# Fitting a nanobody to a Devosia PRC-barrel protein

An arginine stands among the mostly hydrophobic side chains of a site formed by short strands and an extended loop. The site belongs to the target, a PRC-barrel domain-containing protein from Devosia, and the sequence shown may be a single domain of it.

Target sequence: MRKILVVAFVFCFWNGVVSAQEYDAPAIILTDANASIAVLGLTVEQTVGKEVFDADGVVLGTVMRVIGDDQDTPTGLVLSTGRGTTIVELADTELINNRIVLSTPAD

Starting nanobody (VHH): EVQLVESGGGLVQPGGSLTLSCAASGFTVSTTEMAWYRQAPGKKRELVAFIIDSGSTFYMDSVKGRFTISRDNAKNSVYLQMNSLRAEDTAVYYCAAINMKEGKDSWGQGTLVTVSS

The predicted pose of the binder on its target:
């Protein structure tokens, strides 16, 4: 229980999911299938069901829904993973060769 | 005619628990994506959790591990079990049926949850 919140260790354990401190903003589910997701160049309809990959090409999960601040302002993707669910910020993604890829900091 | 009626809200101490219920009529919960939203005074309505027709559940990070969405298909109802409540969970909670055109039309009137010592 003590986690350990000694926080550095927590970061190590959770690096397999997208970010250590993540989605804390209010959000709604985007329901307009034709709404555009600028960072990906896709509509909501085209984005739901796509797999999301990390920078090493490993599948992290499948997009179940797009969420955002309002119907015109997408901000995140809700993923179904092999272990449950997680949320990825759209600002951390890009479309590469028709795959949604998380952009990691340049190494 | 689609109706959603939320109930179970009330005043609860921090760290306490509460179960919200949403009774649906006019459509079948088991084949519909259902969600809980909440709205605190002066803030935008925000998604809390949703359950899709396959039964898979999804939670925003602010409630993950503390809240559980579920449904009872025989009662055509959806529930939100809220544990480890915090002051920032204070809001009016709304049940919604989600689809590309009709999600907004299928909201209830909401039930108030107040978390205060």
């Amino acid at each position: 229980m003590r986690k350990i919140l000694v926080v550095a260790f927590v970061f190590c354990f959770w690096n397999g999911v997208v970010s250590a401190q993540e989605y804390d903003a209010p959000a709604i589910i985007l329901t307009d299938a034709n709404a555009s997701i600028a960072v990906l160049g896709l509509t909501v309809e085209q984005t739901v069901g796509k797999e999301v990959f990390d920078a090493d090409g490993v599948v992290l999960g499948t997009v179940m829904r797009v969420i955002g601040d309002d119907q015109d302002t997408p901000t995140g993707l809700v993923l179904s993973t092999g272990r449950g669910t997680t949320i990825v910020e759209l600002a951390d993604t890009e479309l590469i060769n028709n795959r949604i890829v998380l952009s990691t900091p340049a190494d | 005619e689609v109706q959603l009626v939320e109930s179970g809200g009330g005043l609860v101490q921090p760290g306490g628990s509460l179960t919200l219920s949403c009774a649906a009529s006019g459509f079948t919960v088991s084949t519909t994506e259902m969600a809980w939203y909440r709205q605190a005074p002066g803030k935008k309505r925000e998604l809390v959790a949703f359950i899709i027709d396959s039964g898979s559940t999804f939670y925003m990070d602010s409630v993950k591990g503390r809240f559980t969405i579920s449904r009872d298909n025989a009662k055509n109802s959806v529930y939100l079990q809220m544990n480890s409540l915090r002051a920032e969970d204070t809001a009016v909670y709304y049940c919604a049926a989600i689809n590309m055109k009709e999600g907004k039309d299928s909201w209830g009137q909401g039930t108030l949850v107040t978390v205060s010592s």

Residues are numbered sequentially along each chain, not by an antibody scheme. All structures are predicted, and each mutation's effect is inferred from computation rather than measured.

At the start, the target's arginine, R65, forms a salt bridge with binder E33. Binder F50 and F58 lie against the strands, while framework residues Y37, E46 and L47 meet the target loop from P26 to I29. Each candidate is made from the best design so far, the incumbent, and compared with it.

## 1. F58L

Binder F58, in CDR2, rests on target M64 and V78. With leucine there, predicted affinity is about the same, and the starting design remains the incumbent. L58 keeps V78 and trades M64 for target T85 and I87, so one set of packing contacts seems to compensate for another.

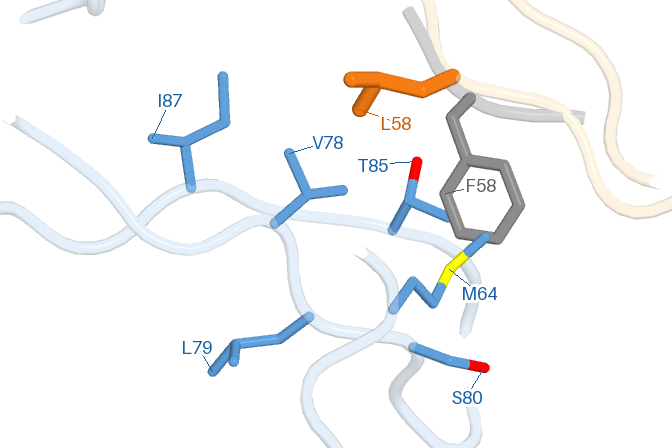
F58L, with the old side chain gray, the new one orange and target residues, including M64, V78, T85 and I87, blue. Each close-up shows one of several predicted models, with close polar atoms joined by dashes; the text goes by what most predictions agree on, which may be fewer bonds.

## 2. E33W

Tryptophan replaces the CDR1 glutamate that pairs with target R65. Predicted affinity falls, and the candidate has no reliable modelled pose. A bulky, neutral indole cannot form the salt bridge, which is a likely cause.

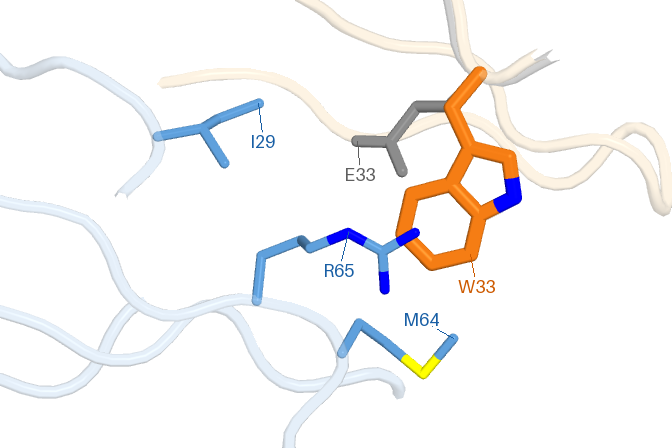
E33W laid onto the incumbent's pose, beside target I29, M64 and R65.

## 3. F58M

This mutation swaps the ring lying on target M64 and V78 for methionine. Predicted affinity drops. The binder's placement becomes uncertain, suggesting that hydrophobicity alone is insufficient and that a flexible chain fits less well than phenylalanine or leucine.

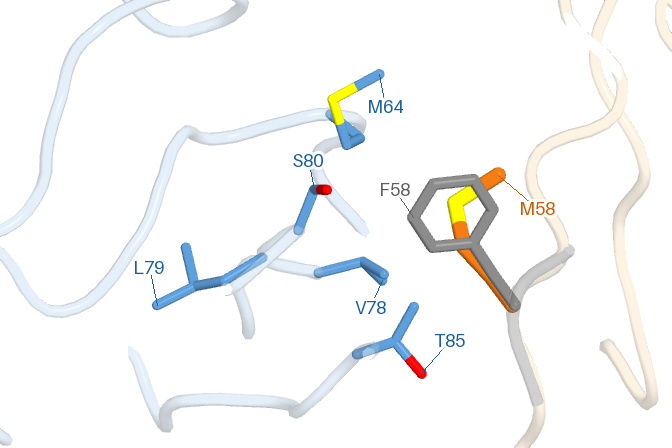
F58M superimposed on the incumbent's pose, near target M64, V78 and T85.

## 4. F50L

Binder F50, in CDR2, touches target I29, R65 and V78. Changing it to leucine lowers predicted affinity and leaves no dependable pose. The smaller side chain may be unable to span the loop and the strands as the ring does.

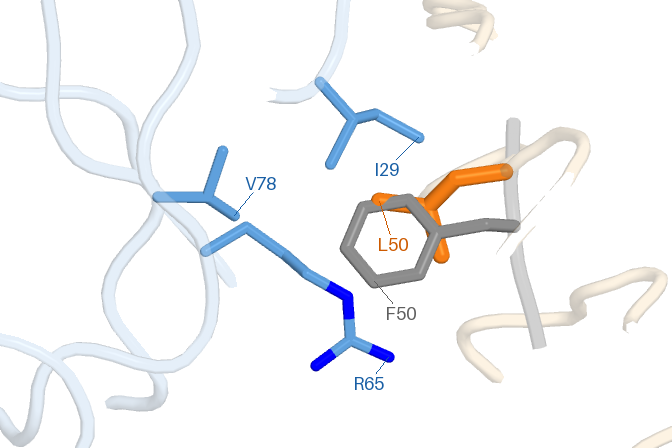
F50L with target I29, R65 and V78.

## 5. E33Y

Tyrosine takes the place of the glutamate bridging to target R65. The result is a fall in predicted affinity, with the complex poorly defined. Aromatic rings can stack on arginine, but here that apparently cannot replace an opposite charge.

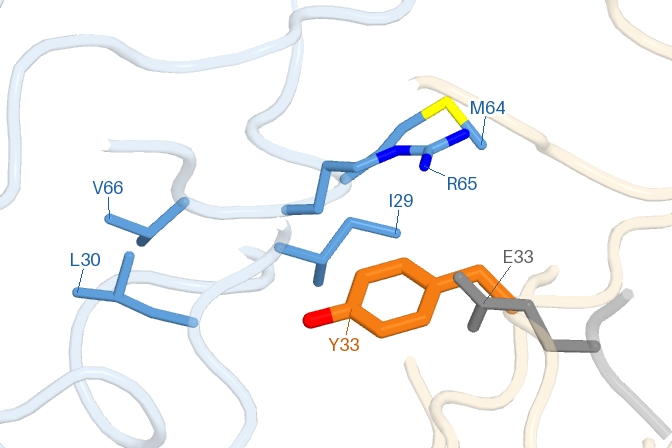
E33Y with target I29, M64, R65 and their neighbours.

## 6. F58S

Serine replaces the phenylalanine that covers target M64 and V78. Predicted affinity declines. No trustworthy contacts emerge, but a small hydroxyl side chain would probably leave this nonpolar patch uncovered.

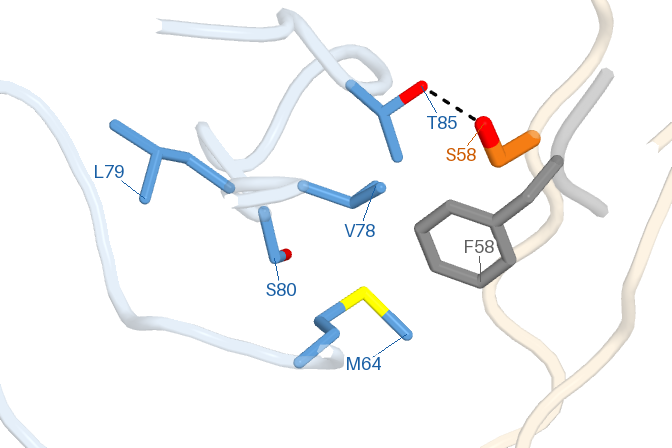
F58S near target M64, V78 and T85.

## 7. E33Q

The carboxylate facing target R65 becomes an amide. Predicted affinity falls, and the binder cannot be placed with confidence. Glutamine keeps nearly the same size and shape as glutamate, so this comparison points to the negative charge as the useful feature.

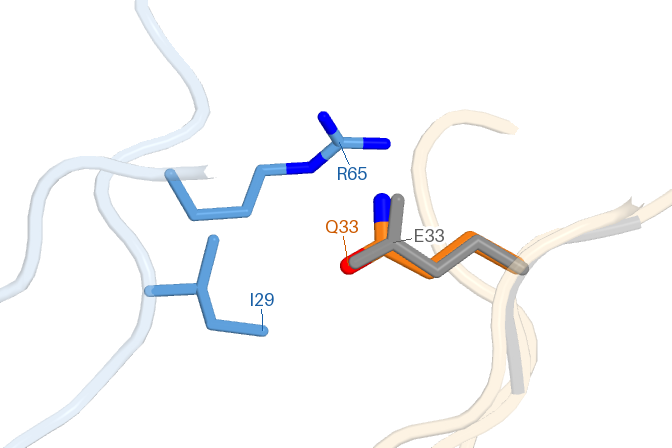
E33Q laid onto the incumbent's pose, with target I29 and R65.

## 8. F58N

Asparagine is substituted for the ring that contacts target M64 and V78. This candidate loses predicted affinity and lacks a well-defined pose. Burying an amide against hydrophobic side chains would plausibly cost hydrogen bonds to water and return little.

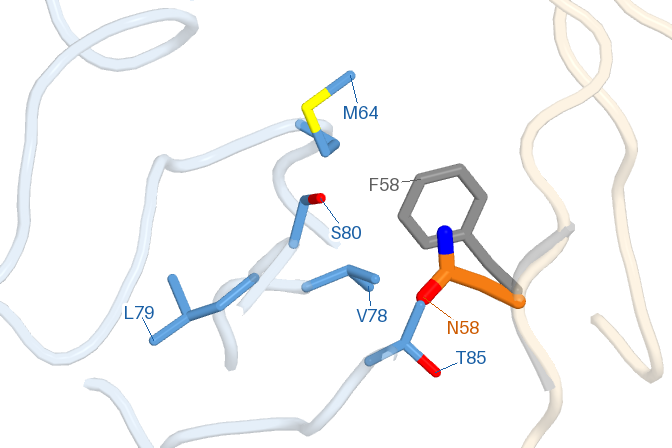
F58N overlaid on the incumbent's pose, beside target M64, V78 and T85.

## 9. F58Y

This mutation adds a hydroxyl to the ring resting on target M64 and V78. Predicted affinity goes down, and the docking is uncertain. The hydroxyl may lack room or a polar partner. Since leucine is tolerated, nonpolar fit seems to matter more than aromaticity.

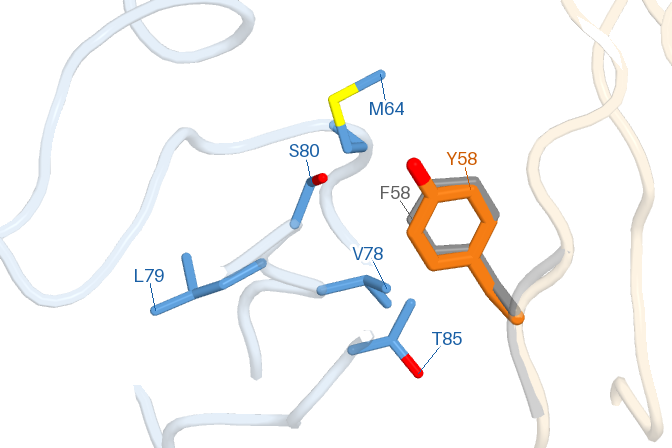
F58Y placed on the incumbent's pose, near target M64, V78 and T85.

## 10. I98L

Binder I98, in CDR3, leans on target I29. Exchanging it for its isomer leucine reduces predicted affinity. With no reliable pose the cause is unclear, though the position of the side chain's branch may govern its fit against the loop.

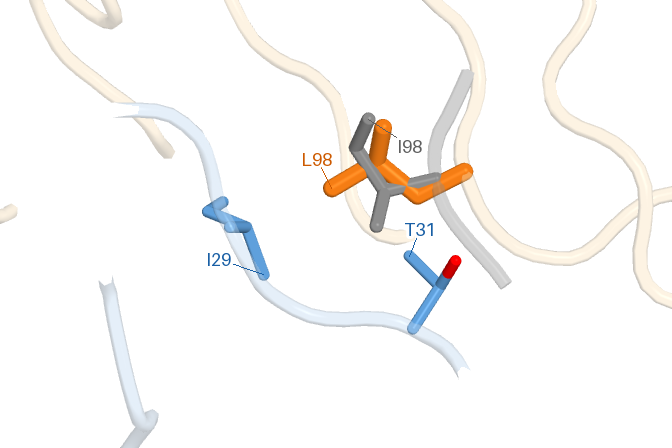
I98L laid onto the incumbent's pose, with target I29 and T31.

## 11. E33M

Methionine stands in for the acidic partner of target R65. Predicted affinity falls, and no convincing complex emerges. Aromatic, polar and aliphatic replacements have all fared worse, and the simplest shared explanation is the missing charge.

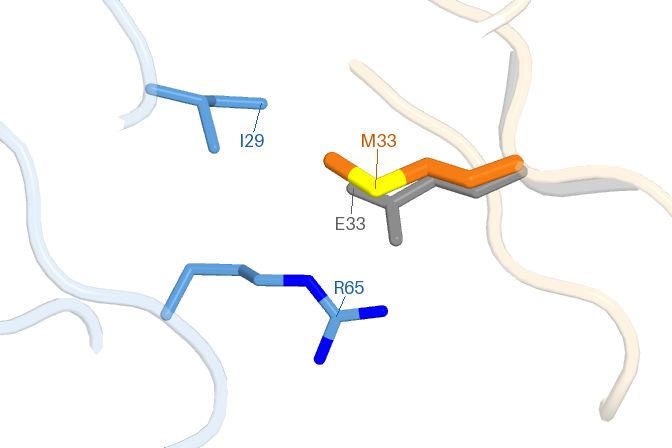
E33M superimposed on the incumbent's pose, beside target I29 and R65.

## 12. T57Y

Binder T57, in CDR2, only grazes target T85. With tyrosine in its place, predicted affinity drops and the pose is unresolved. So slight an original contact does not explain the loss. The starting design is still the incumbent.

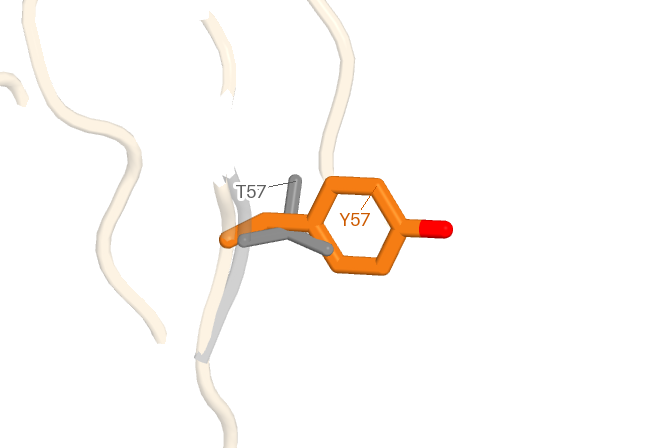
T57Y laid onto the incumbent's pose, with no target residue close enough to draw.

## 13. G103S

Serine replaces a CDR3 glycine that has no consistent contact with the target. Predicted affinity rises, and this candidate becomes the incumbent. S103 sits against target D32 and hydrogen-bonds to it and to the backbone of A33. Elsewhere, binder F50 and I52 gain contact with target M64, and binder D61 with target E22. The small hydroxyl probably fastens CDR3 to the polar stretch of the loop, which may help the rest of the interface settle.

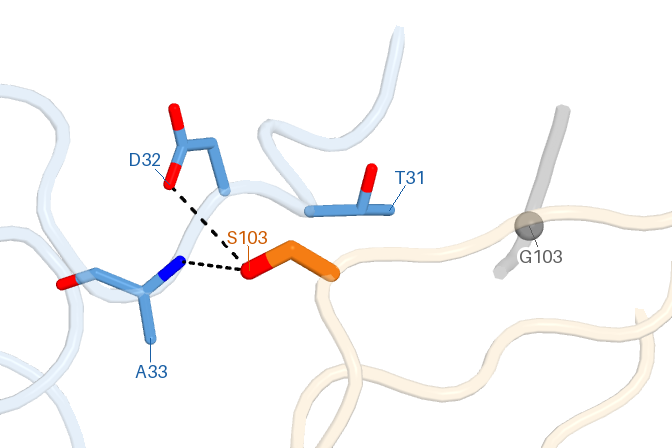
G103S with target T31, D32 and A33, the previous binder laid onto the new pose.

## 14. S54D

Binder S54, in CDR2, makes no lasting target contact and is changed to aspartate. Predicted affinity increases, so D54 is carried forward with S103. The aspartate has no steady partner either, and contacts do not explain the gain. Longer-range attraction to target R65 is one untested possibility.

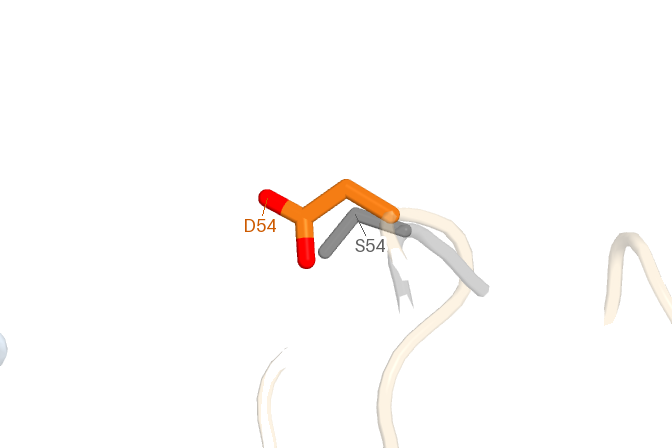
S54D, with no target residue near enough to be shown.

## 15. M100L

Leucine replaces the CDR3 methionine that lies against target T31. Predicted affinity falls, and methionine stays. L100 keeps T31 and also reaches target R65, so an added contact need not be a benefit. A branched side chain may adapt to these polar neighbours less easily than methionine.

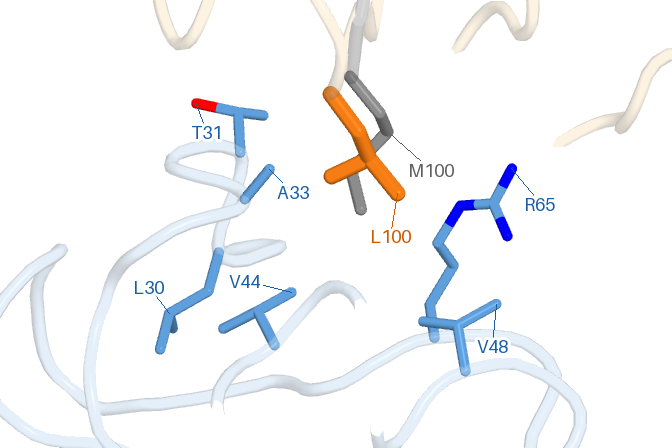
M100L among target residues including L30, T31, V44, V48 and R65.

## 16. F50W

In the incumbent, binder F50 touches target I29, M64, R65 and V78. On mutation to tryptophan, predicted affinity falls sharply. W50 loses M64 while keeping the others, and binder F58 shifts onto M64 and off target V78 and I87. The larger ring appears to disturb its neighbour's packing. Together with F50L, this suggests a space sized for phenylalanine.

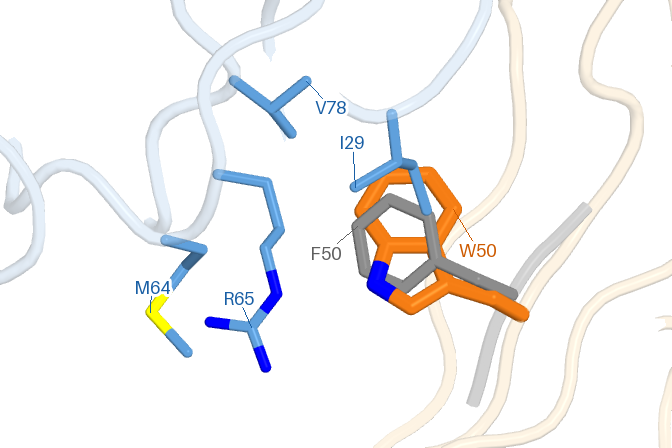
F50W with target I29, M64, R65 and V78.

## 17. D53P

Proline replaces binder D53, a CDR2 residue without a steady target partner. There is a large fall in predicted affinity. P53 makes no regular contact either, yet binder S103 loses its hold on target D32 and A33. Proline restricts the backbone and may reshape CDR2 enough to shift the binder, although losing the negative charge could also contribute.

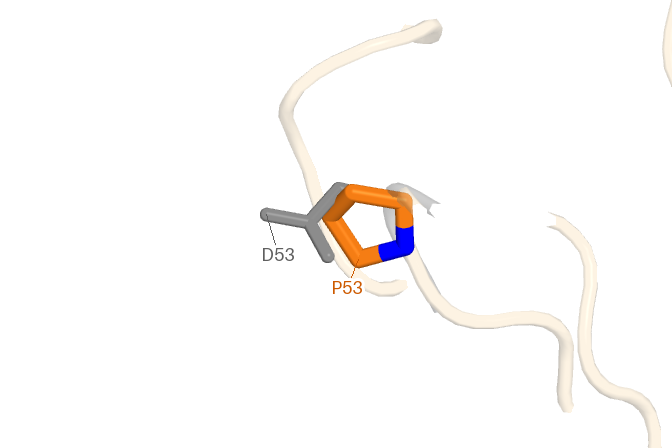
D53P, with no target residue within drawing distance.

## 18. S103N

The serine that hydrogen-bonds to target D32 and the A33 backbone becomes asparagine. Predicted affinity declines, and the incumbent stands. N103 still touches D32, but the hydrogen bonds are gone, probably because the longer side chain puts its polar atoms out of position.

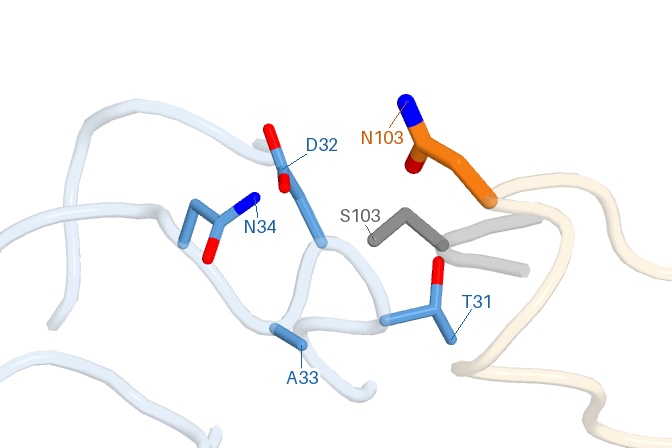
S103N with target T31, D32, A33 and N34.

## 19. D105E

Binder D105, in CDR3, rests against target T31 and is lengthened to glutamate. Predicted affinity rises, and the mutation is kept. E105 retains the contact and adds a hydrogen bond to T31. The charge is unchanged, so the gain likely comes from the reach of the extra methylene.

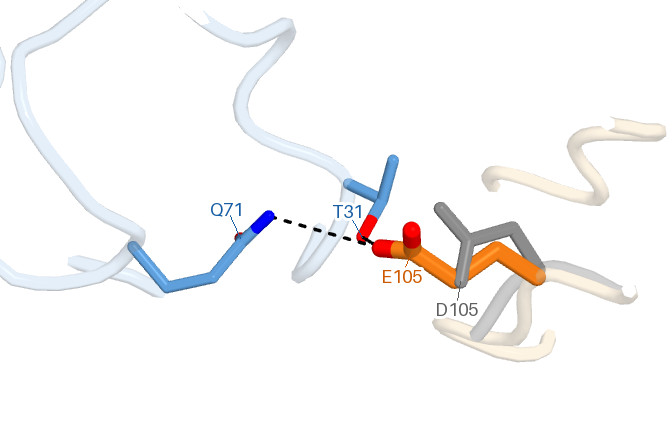
D105E with target T31 and Q71.

## The resulting design

The best design carries S54D, G103S and D105E. Its predicted affinity is far above that of the start, and its interface is modelled with confidence.

Final sequence: EVQLVESGGGLVQPGGSLTLSCAASGFTVSTTEMAWYRQAPGKKRELVAFIIDDGSTFYMDSVKGRFTISRDNAKNSVYLQMNSLRAEDTAVYYCAAINMKESKESWGQGTLVTVSS

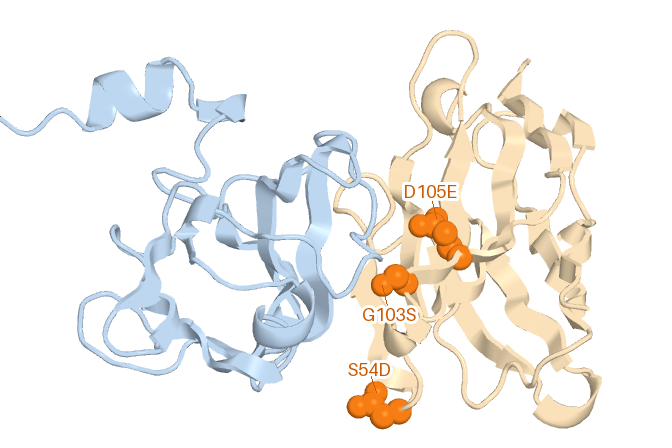
The final complex, with the target pale blue, the binder pale orange and the side chains changed by S54D, G103S and D105E as orange spheres.

## What this target wants from a binder

At the strands, the predictions favor a negative charge surrounded by closely fitting nonpolar side chains. Binder E33 pairs with target R65, which binder F50 and M100 also touch in the final design. Phenylalanine is preferred at position 50, where it spans target I29, M64 and V78 as well. Binder F58 ends up on target V78, T85 and I87, and only leucine matches it among the replacements tried.

Along the target loop, binder Y37 and L47 hydrogen-bond to the backbone, although no mutation tests them. The predictions favor isoleucine at binder position 98 against target I29, a small hydroxyl at 103 for target D32 and A33, and glutamate at 105 to reach target T31. They also favor aspartate at 54, without a direct contact to explain it.

The changes to avoid, by the same predictions, are neutral residues at 33, leucine or tryptophan at 50, and polar side chains or methionine at 58. Proline at 53 and tyrosine at 57 are disfavored despite little or no target contact at those positions. Even modest swaps, such as leucine at 98 or 100 and asparagine at 103, lower predicted affinity, suggesting that this site selects for side-chain shape as well as chemical class.